Student: Which surface of the target does this binder cover? The target is a DbpA RNA binding domain-containing protein from Eubacteriales, and the design is an 83-residue minibinder.

Target sequence: MHSEVTRIYLNAGKKKKIRIIDIVGTFSNIKGINNEDIGVIEVHDLYSYVDVLNYKGEKFLKDYNQINIKKKLVKVRRDNKI

Starting binder: MEEDEEERKEIIIVIEIFANQFKYRADKEDEELLIKLAKTLAELIKETFGKDAEKFLDYLISKGYFKNNPPAFIEAVKKALKQ

A model of the two together, with the target as the first chain:
């Protein structure tokens, strides 16, 4: 079943000076994603998680395996719960 | 020039959107989700206002930004600000 919420792993965190607002700004500028589509954000030292809501995360993951945040190339993937 | 004020206004708008959006998700009986949403909002406030984060949260409460949120969510945000 297609999930409403998709948790996305980012291979960047506090060590690269990533802030929550940087993640929000980056994702809200992706086609089809707005501020209202962004949920839980966790910023750890070396990685981050962001939830994309409203069934929009699966399309994002089909189109992207990396993105620029603060001019830094950041790898993205679905969070491996297993 | 008032460019820093404009950036702060944009961040405050994001905080307001998150507060309003998170109420619909924090109404669920999912304590883990409620705590994580509260932490997201708290960290955004802290990274924006630093030592003034609790004062800013009190300001938002007084302005009615959380009037439709369950009390447990507001308490979770307060707790997260202190971590």
């Amino acid at each position: 079943m297609h999930s409403e919420v998709t948790r996305i792993y980012l291979n960047a965190g506090k060590k690269k000076k990533i802030r929550i607002i940087d993640i929000v700004g980056t994702f809200s500028n992706i086609k089809g994603i707005n501020n209202e589509d962004i949920g839980v954000i966790e910023v750890h030292d070396l990685y981050s998680y962001v939830d994309v809501l409203n069934y929009k995360g699966e399309k994002f993951l089909k189109d992207y395996n990396q993105i620029n945040i603060k001019k830094k190339l950041v790898k993205v993937r679905r969070d491996n719960k297993i | 020039m008032e460019e820093d004020e404009e950036e702060r206004k944009e961040i405050i708008i994001v905080i307001e959107i998150f507060a309003n959006q998170f109420k619909y998700r924090a109404d669920k009986e999912d304590e883990e989700l409620l705590i994580k949403l509260a932490k997201t909002l708290a960290e955004l406030i802290k990274e924006t206002f630093g030592k003034d984060a609790e004062k800013f949260l009190d300001y938002l409460i007084s302005k009615g930004y959380f009037k439709n949120n369950p009390p447990a969510f507001i308490e979770a945000v307060k707790k997260a600000l202190k971590q």

Tutor: Two binder helices cover a hydrophobic patch formed by the target's helical residues Ile20, Ile21 and Val24, along with the stretch from Asn35 into the strand at Gly39, Val40 and Ile41. A binder loop reaches the target's Glu4, Leu53 and Asn54. All structures and outcomes here come from comparing computed models of the interface, and none is measured.

Student: What happens with Lys28Arg and Pro70Phe in the binder?

Tutor: This variant ranks far lower than the parent, meaning the best design so far, which for now is the starting one. Both positions lie in loops without steady target contact, yet the variant cannot be placed reliably on the target. Losing proline may loosen a loop, but the contacts offer no explanation.

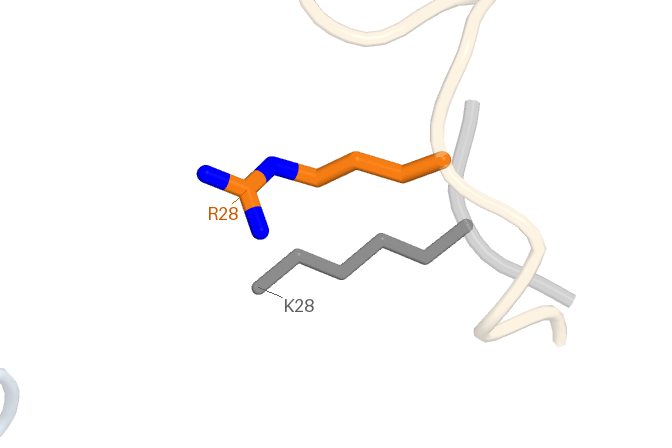
Lys28Arg is overlaid on the parent's pose, old side chain gray and new orange; target residues, blue in close-ups, are too distant to appear. Throughout, dashed lines are the polar contacts of just the one model drawn; a bond that most other predictions lack is treated as absent in the text.

Student: And Ile17Val with Leu37His?

Tutor: The pair is expected to hurt. On the binder's first helix, Ile17 rests against the target's Asn35 and Glu36, while the shorter valine reaches only Asn35. On the second helix, histidine still meets the target's Val40, though its polar ring may suit that hydrophobic neighbour less than leucine does.

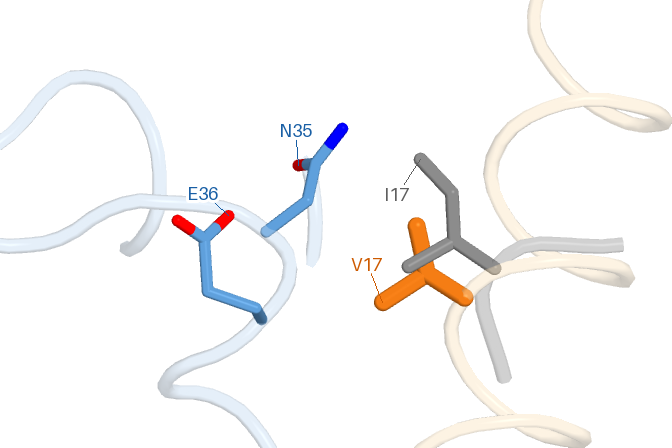
Ile17Val is shown with the target's Asn35 and Glu36.

Student: How about Phe18Met, Leu34Pro and Leu44Ala?

Tutor: That variant ranks higher and becomes the parent. Phe18 lies against the target's Val24 and Ile38, whereas methionine lies on Gly39. Alanine at 44 keeps the target's Ile20 but gives up Ile21, and position 34 has no lasting contact either way.

Elsewhere, binder Glu10 gains contact with Ile21 and binder Thr40 with Ile20, while binder Glu43 leaves Ile20 and Glu47 loses its hydrogen bond to the Ile21 backbone. Slimmer side chains may let the helices settle differently, but no single change can take the credit.

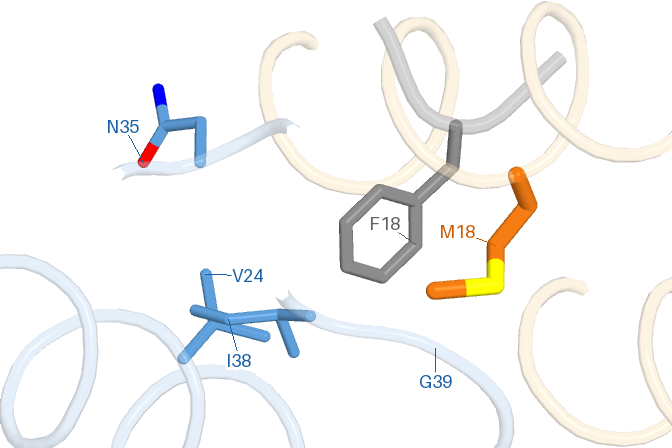
Phe18Met is shown with the target's Val24, Asn35, Ile38 and Gly39.

Student: What do Glu7Leu, Ile13Asp and Glu47Leu do?

Tutor: They are expected to hurt badly, and no dependable binding arrangement emerges. In the parent, Glu7 forms a salt bridge with the target's Arg19, and Ile13 grazes Asn35. Glu47 lies against the target's Arg19 and Ile20 and hydrogen-bonds to the Ile20 backbone, which a leucine side chain cannot do.

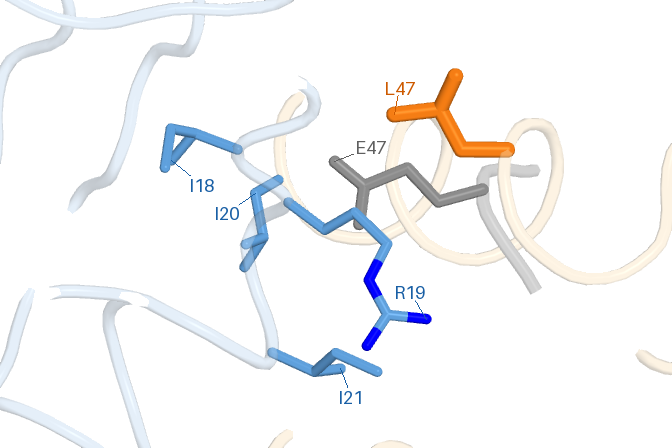
Glu47Leu is overlaid on the parent's pose beside target residues Ile18 through Ile21.

Student: What about Glu10Met and Leu37Tyr?

Tutor: These are expected to help, and both carry forward. Methionine on the first helix keeps the target's Ile21 and adds Val24, plausibly a better match for that greasy patch than a charged glutamate. Tyrosine spreads over the target's Gly39 as well as Val40, where glycine's lack of a side chain may leave room for a ring. Binder Glu7 also picks up Ile21, and binder Arg25 regains the salt bridge to target Glu4 seen in the starting design.

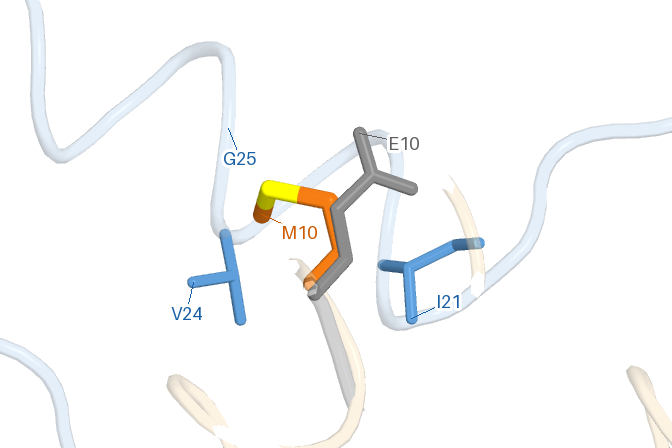
Glu10Met is shown with the target's Ile21, Val24 and Gly25.

Student: How does Val14Tyr with Arg25Asn fare?

Tutor: It ranks much lower. Tyrosine on the first helix extends from the target's Val24 to Ile20 and Ile41, but asparagine loses the loop's whole hold on Glu4, Leu53 and Asn54. Binder Gln21 and Thr40 also lose hydrogen bonds to the backbone of target Ile38 and Ile41, respectively. Extra packing apparently fails to repay those losses.

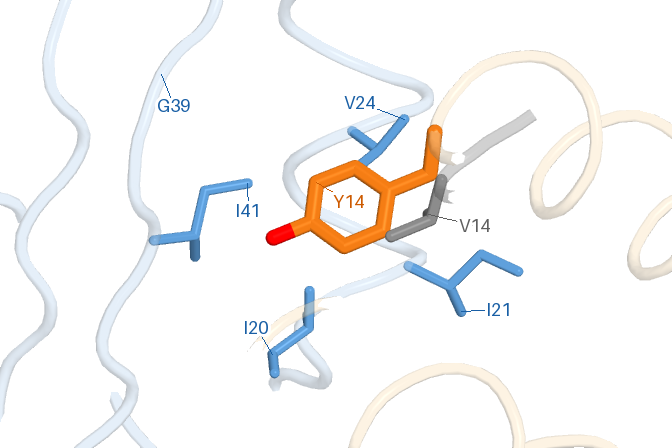
Val14Tyr is shown among the target's Ile20, Ile21, Val24, Gly39 and Ile41.

Student: And Val14Tyr alongside Met18Thr and Glu47Leu?

Tutor: This also ranks far lower, with no trustworthy placement on the target. Tyrosine may crowd the spot where valine meets the target's Val24, and leucine cannot keep Glu47's hydrogen bond. Met18 only brushes the target's Gly39 in this parent, so threonine's part is unclear.

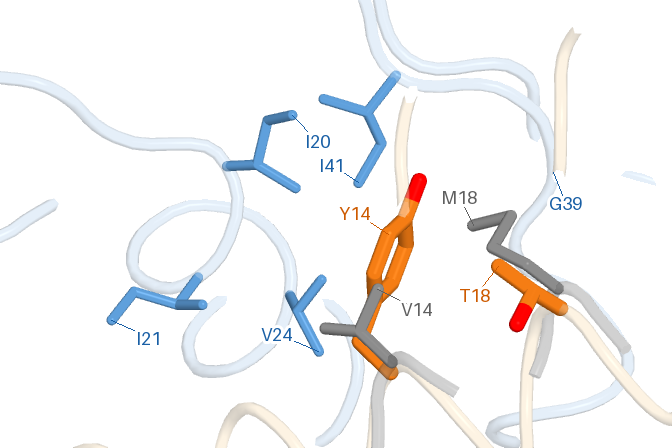
Val14Tyr and Met18Thr appear with the target's Ile20, Ile21, Val24, Gly39 and Ile41.

Student: What comes of Ile17Trp, Arg25Val and Thr48Ile?

Tutor: They are expected to hurt greatly. Tryptophan keeps the target's Asn35 and Ile38, adds Ile20, Val24 and Ile41, and hydrogen-bonds to the Ile38 backbone. Ile48 on the second helix firms up a faint contact with target Ile21. However, valine loses all of Arg25's contacts, binder Met10 leaves Val24, and binder Gln21 loses its bond to the target's Glu36 backbone. A residue can gain many neighbours while the design as a whole suffers.

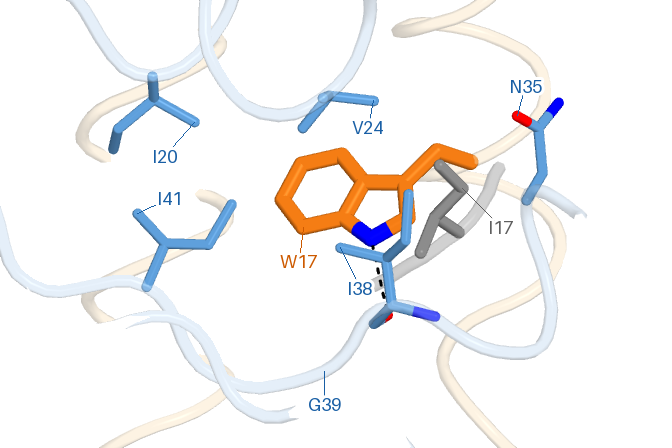
Ile17Trp is shown with the target's Ile20, Val24, Asn35, Ile38, Gly39 and Ile41.

Student: Suppose the changes are Glu7Phe, Ile11Val and Ala44Ile?

Tutor: The variant ranks far below the parent. Positions 7 and 11 still touch the target's Ile21, and 44 still touches Ile20, but the salt bridge to Arg19 goes. Binder Met10 and Ile17 lose the target's Val24 and Ile38, respectively, so the added bulk may shift the helices.

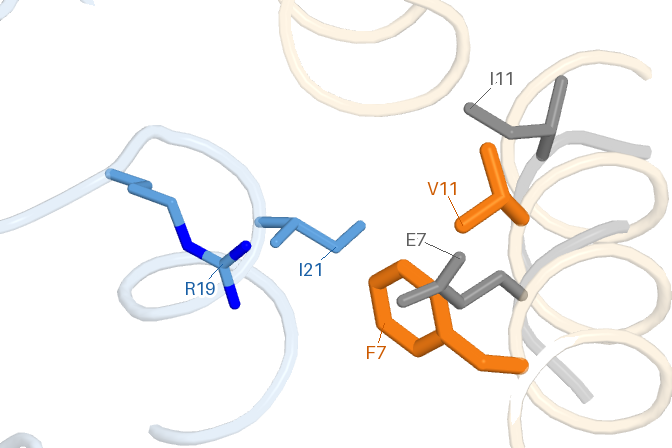
Glu7Phe and Ile11Val appear near target Arg19 and Ile21, with the parent overlaid on the new pose.

Student: What about Met10Leu with Met18His?

Tutor: That pair is expected to hurt a great deal. Branched leucine keeps the target's Ile21 but misses Val24, which the longer methionine reaches. Histidine gains a hydrogen bond to the target's Gly39 backbone, yet binder Gln21 loses its bond to Ile38, and binder Ile11 comes away from Ile21.

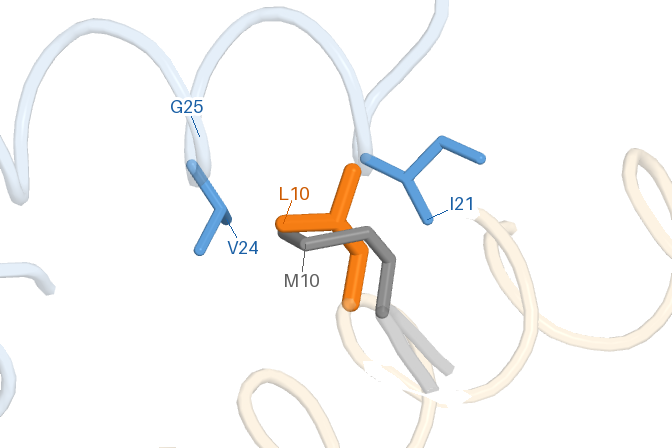
Met10Leu is shown with the target's Ile21, Val24 and Gly25.

Student: And Glu7Lys, Ala19Gly and Thr48Val?

Tutor: This variant ranks higher and is the new parent. The contacts do not explain why. Lysine still lies against the target's Ile21, but replaces the salt bridge to Arg19 with a normally unfavorable pairing of positive charges. Binder position 19 has no steady contact before or after, and valine at 48 skims Ile21 just as threonine does.

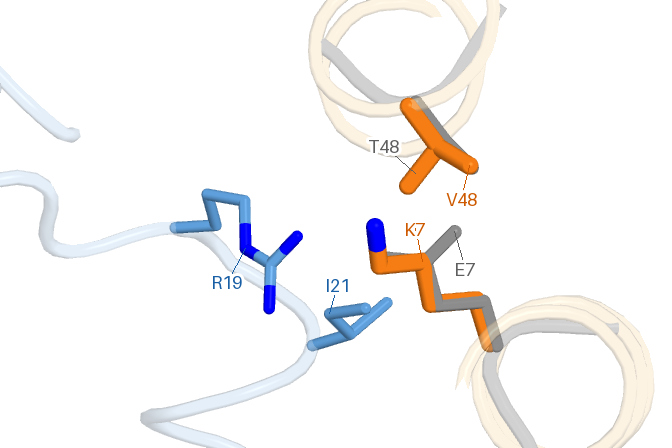
Glu7Lys and Thr48Val appear with the target's Arg19 and Ile21.

Student: How do Met10Leu, Lys28Arg and Asn69Lys compare?

Tutor: Together they rank much lower, and the binder's position becomes uncertain. The parent's Met10 spans the target's Ile21 and Val24, so leucine's shorter reach may matter again. Loop positions 28 and 69 have no regular target partners that would explain a role.

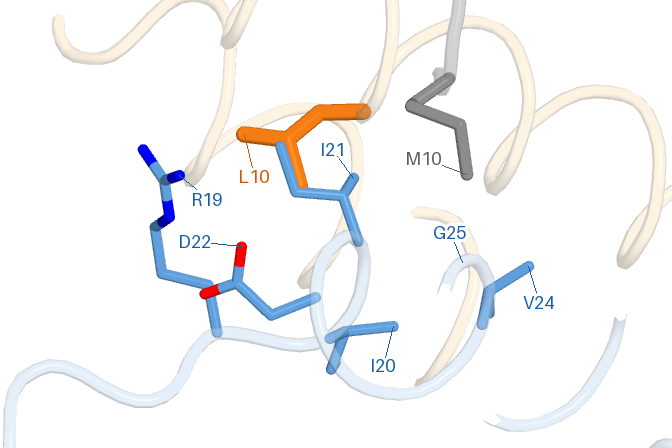
Met10Leu is overlaid on the parent's pose near target residues including Ile21, Val24 and Gly25.

Student: What happens with Tyr37Ala and Glu47Val?

Tutor: They are expected to hurt severely, leaving no credible model of the complex. Alanine removes the ring that covers the target's Gly39 and Val40, and valine's side chain cannot hydrogen-bond to the Ile20 backbone. Either loss could be responsible.

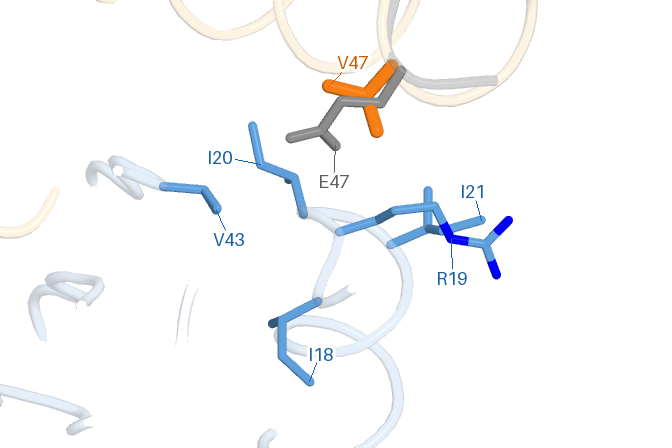
Glu47Val is overlaid on the parent's pose beside target Ile18 through Ile21 and Val43.

Student: And Met10Leu, Val14Ala and Lys36Arg?

Tutor: The variant ranks far lower. Leucine loses the target's Val24 and alanine scarcely reaches it, leaving that hydrophobic side chain poorly covered. On the second helix, arginine keeps lysine's contact with target Val40 but brings its charge near the target's Arg7, which may add repulsion.

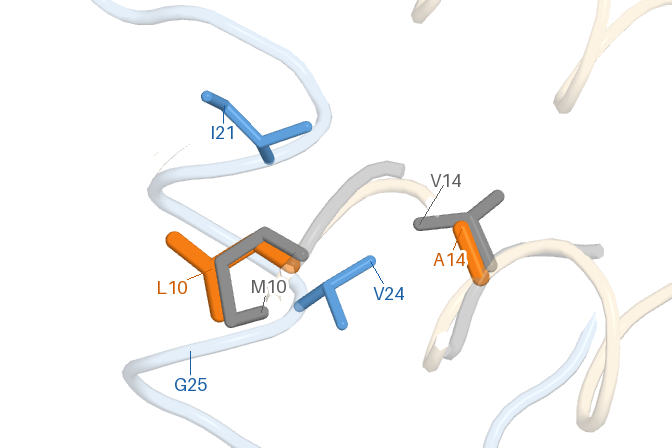
Met10Leu and Val14Ala appear with the target's Ile21, Val24 and Gly25.

Student: What about Lys7Asp, Ile11Met and Lys28Arg?

Tutor: These are expected to hurt sharply. Aspartate could in principle pair with the target's Arg19, but the modelled complex is too uncertain to show that. The parent's Lys7 and Ile11 both lean on target Ile21, and that packing may be disturbed. Lys28Arg again accompanies an unsettled placement, though never on its own.

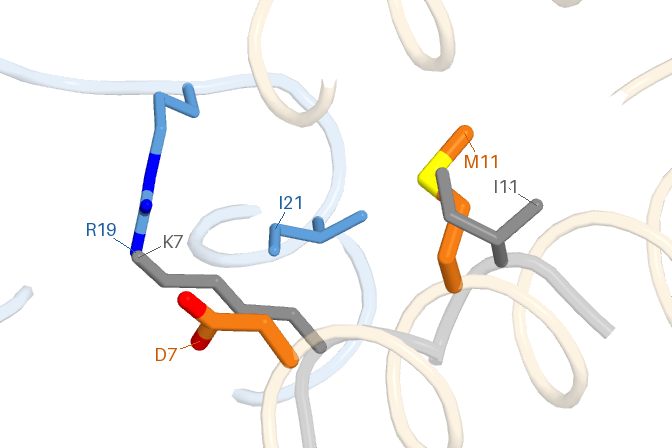
Lys7Asp and Ile11Met are overlaid on the parent's pose near target Arg19 and Ile21.

Student: How does Glu43Ser with Val48Phe do?

Tutor: It ranks far beneath the parent. Position 43 remains at the fringe of the target's Ile20, while phenylalanine settles against Arg19 and Ile21. Meanwhile binder Lys7 loses Ile21, and binder Met10 and Val14 both lose Val24. The ring may be pushing the first helix off its patch.

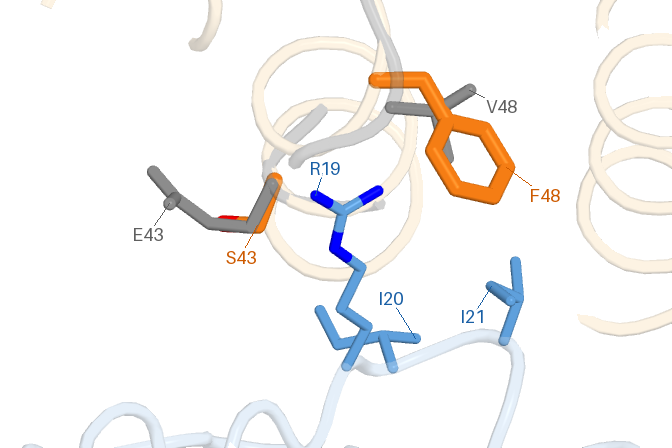
Val48Phe and Glu43Ser appear with the target's Arg19, Ile20 and Ile21.

Student: And Lys7Arg, Lys36Tyr and Glu47Asp?

Tutor: They are expected to hurt heavily. Position 7 stays by the target's Arg19 and Ile21, and 36 stays on Val40. The clearest difference is at 47, where aspartate keeps Arg19 but loses both the packing and the backbone hydrogen bond at target Ile20. It has glutamate's charge and is one carbon shorter, which suggests that reach matters here.

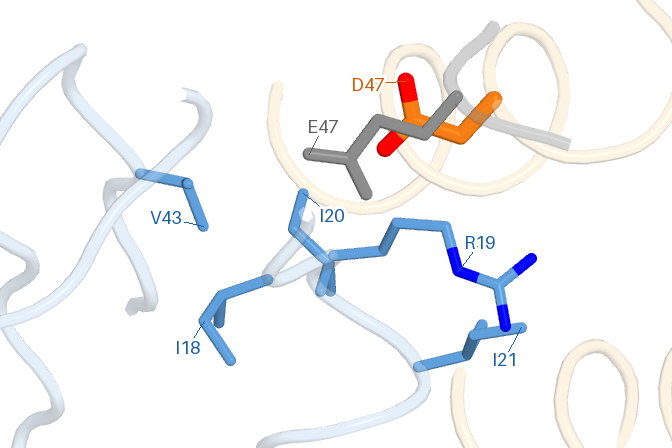
Glu47Asp is shown with target Ile18 through Ile21 and Val43.

Student: Which design comes out best overall?

Tutor: The one carrying Glu7Lys, Glu10Met, Phe18Met, Ala19Gly, Leu34Pro, Leu37Tyr, Leu44Ala and Thr48Val. It ranks far higher than the start, and its interface is predicted with confidence.

Its sequence is: MEEDEEKRKMIIIVIEIMGNQFKYRADKEDEELPIKYAKTLAEAIKEVFGKDAEKFLDYLISKGYFKNNPPAFIEAVKKALKQ

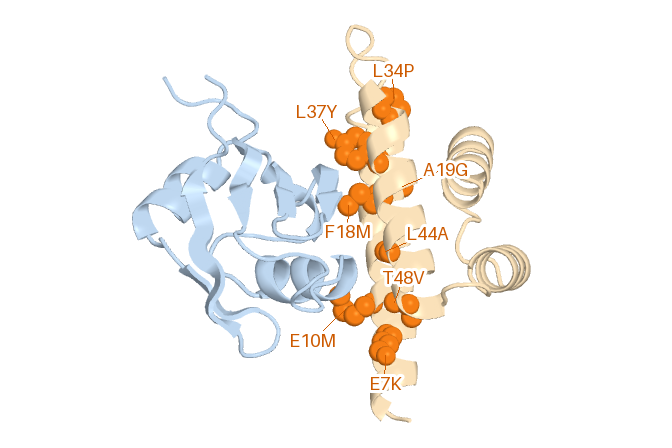
The final complex has the target in pale blue and the binder in pale orange, with side chains that differ from the start as orange spheres.

Student: So what does this target want from a binder?

Tutor: The predictions favor well-fitted hydrophobic cover for the target's Ile20, Ile21 and Val24. On the binder, that means a long, flexible methionine at 10, aliphatic Ile11 and Val14, and a small Ala44. Along the target's Asn35 to Val40 stretch, they favor isoleucine at binder position 17, methionine at 18 and a tyrosine ring at 37.

They also favor polar side chains of the right reach around that core. Binder Gln21 bonds to the target's backbone at Glu36 and Ile38, Thr40 at Ile41 and Glu47 at Ile20, while Arg25 engages Glu4, Leu53 and Asn54.

They disfavor variants that replace binder Arg25 or Glu47, put leucine at 10, or bring large rings into 14, 17 or 48, even when new contacts appear. Because the changes always come in groups, these preferences at single positions remain inferences.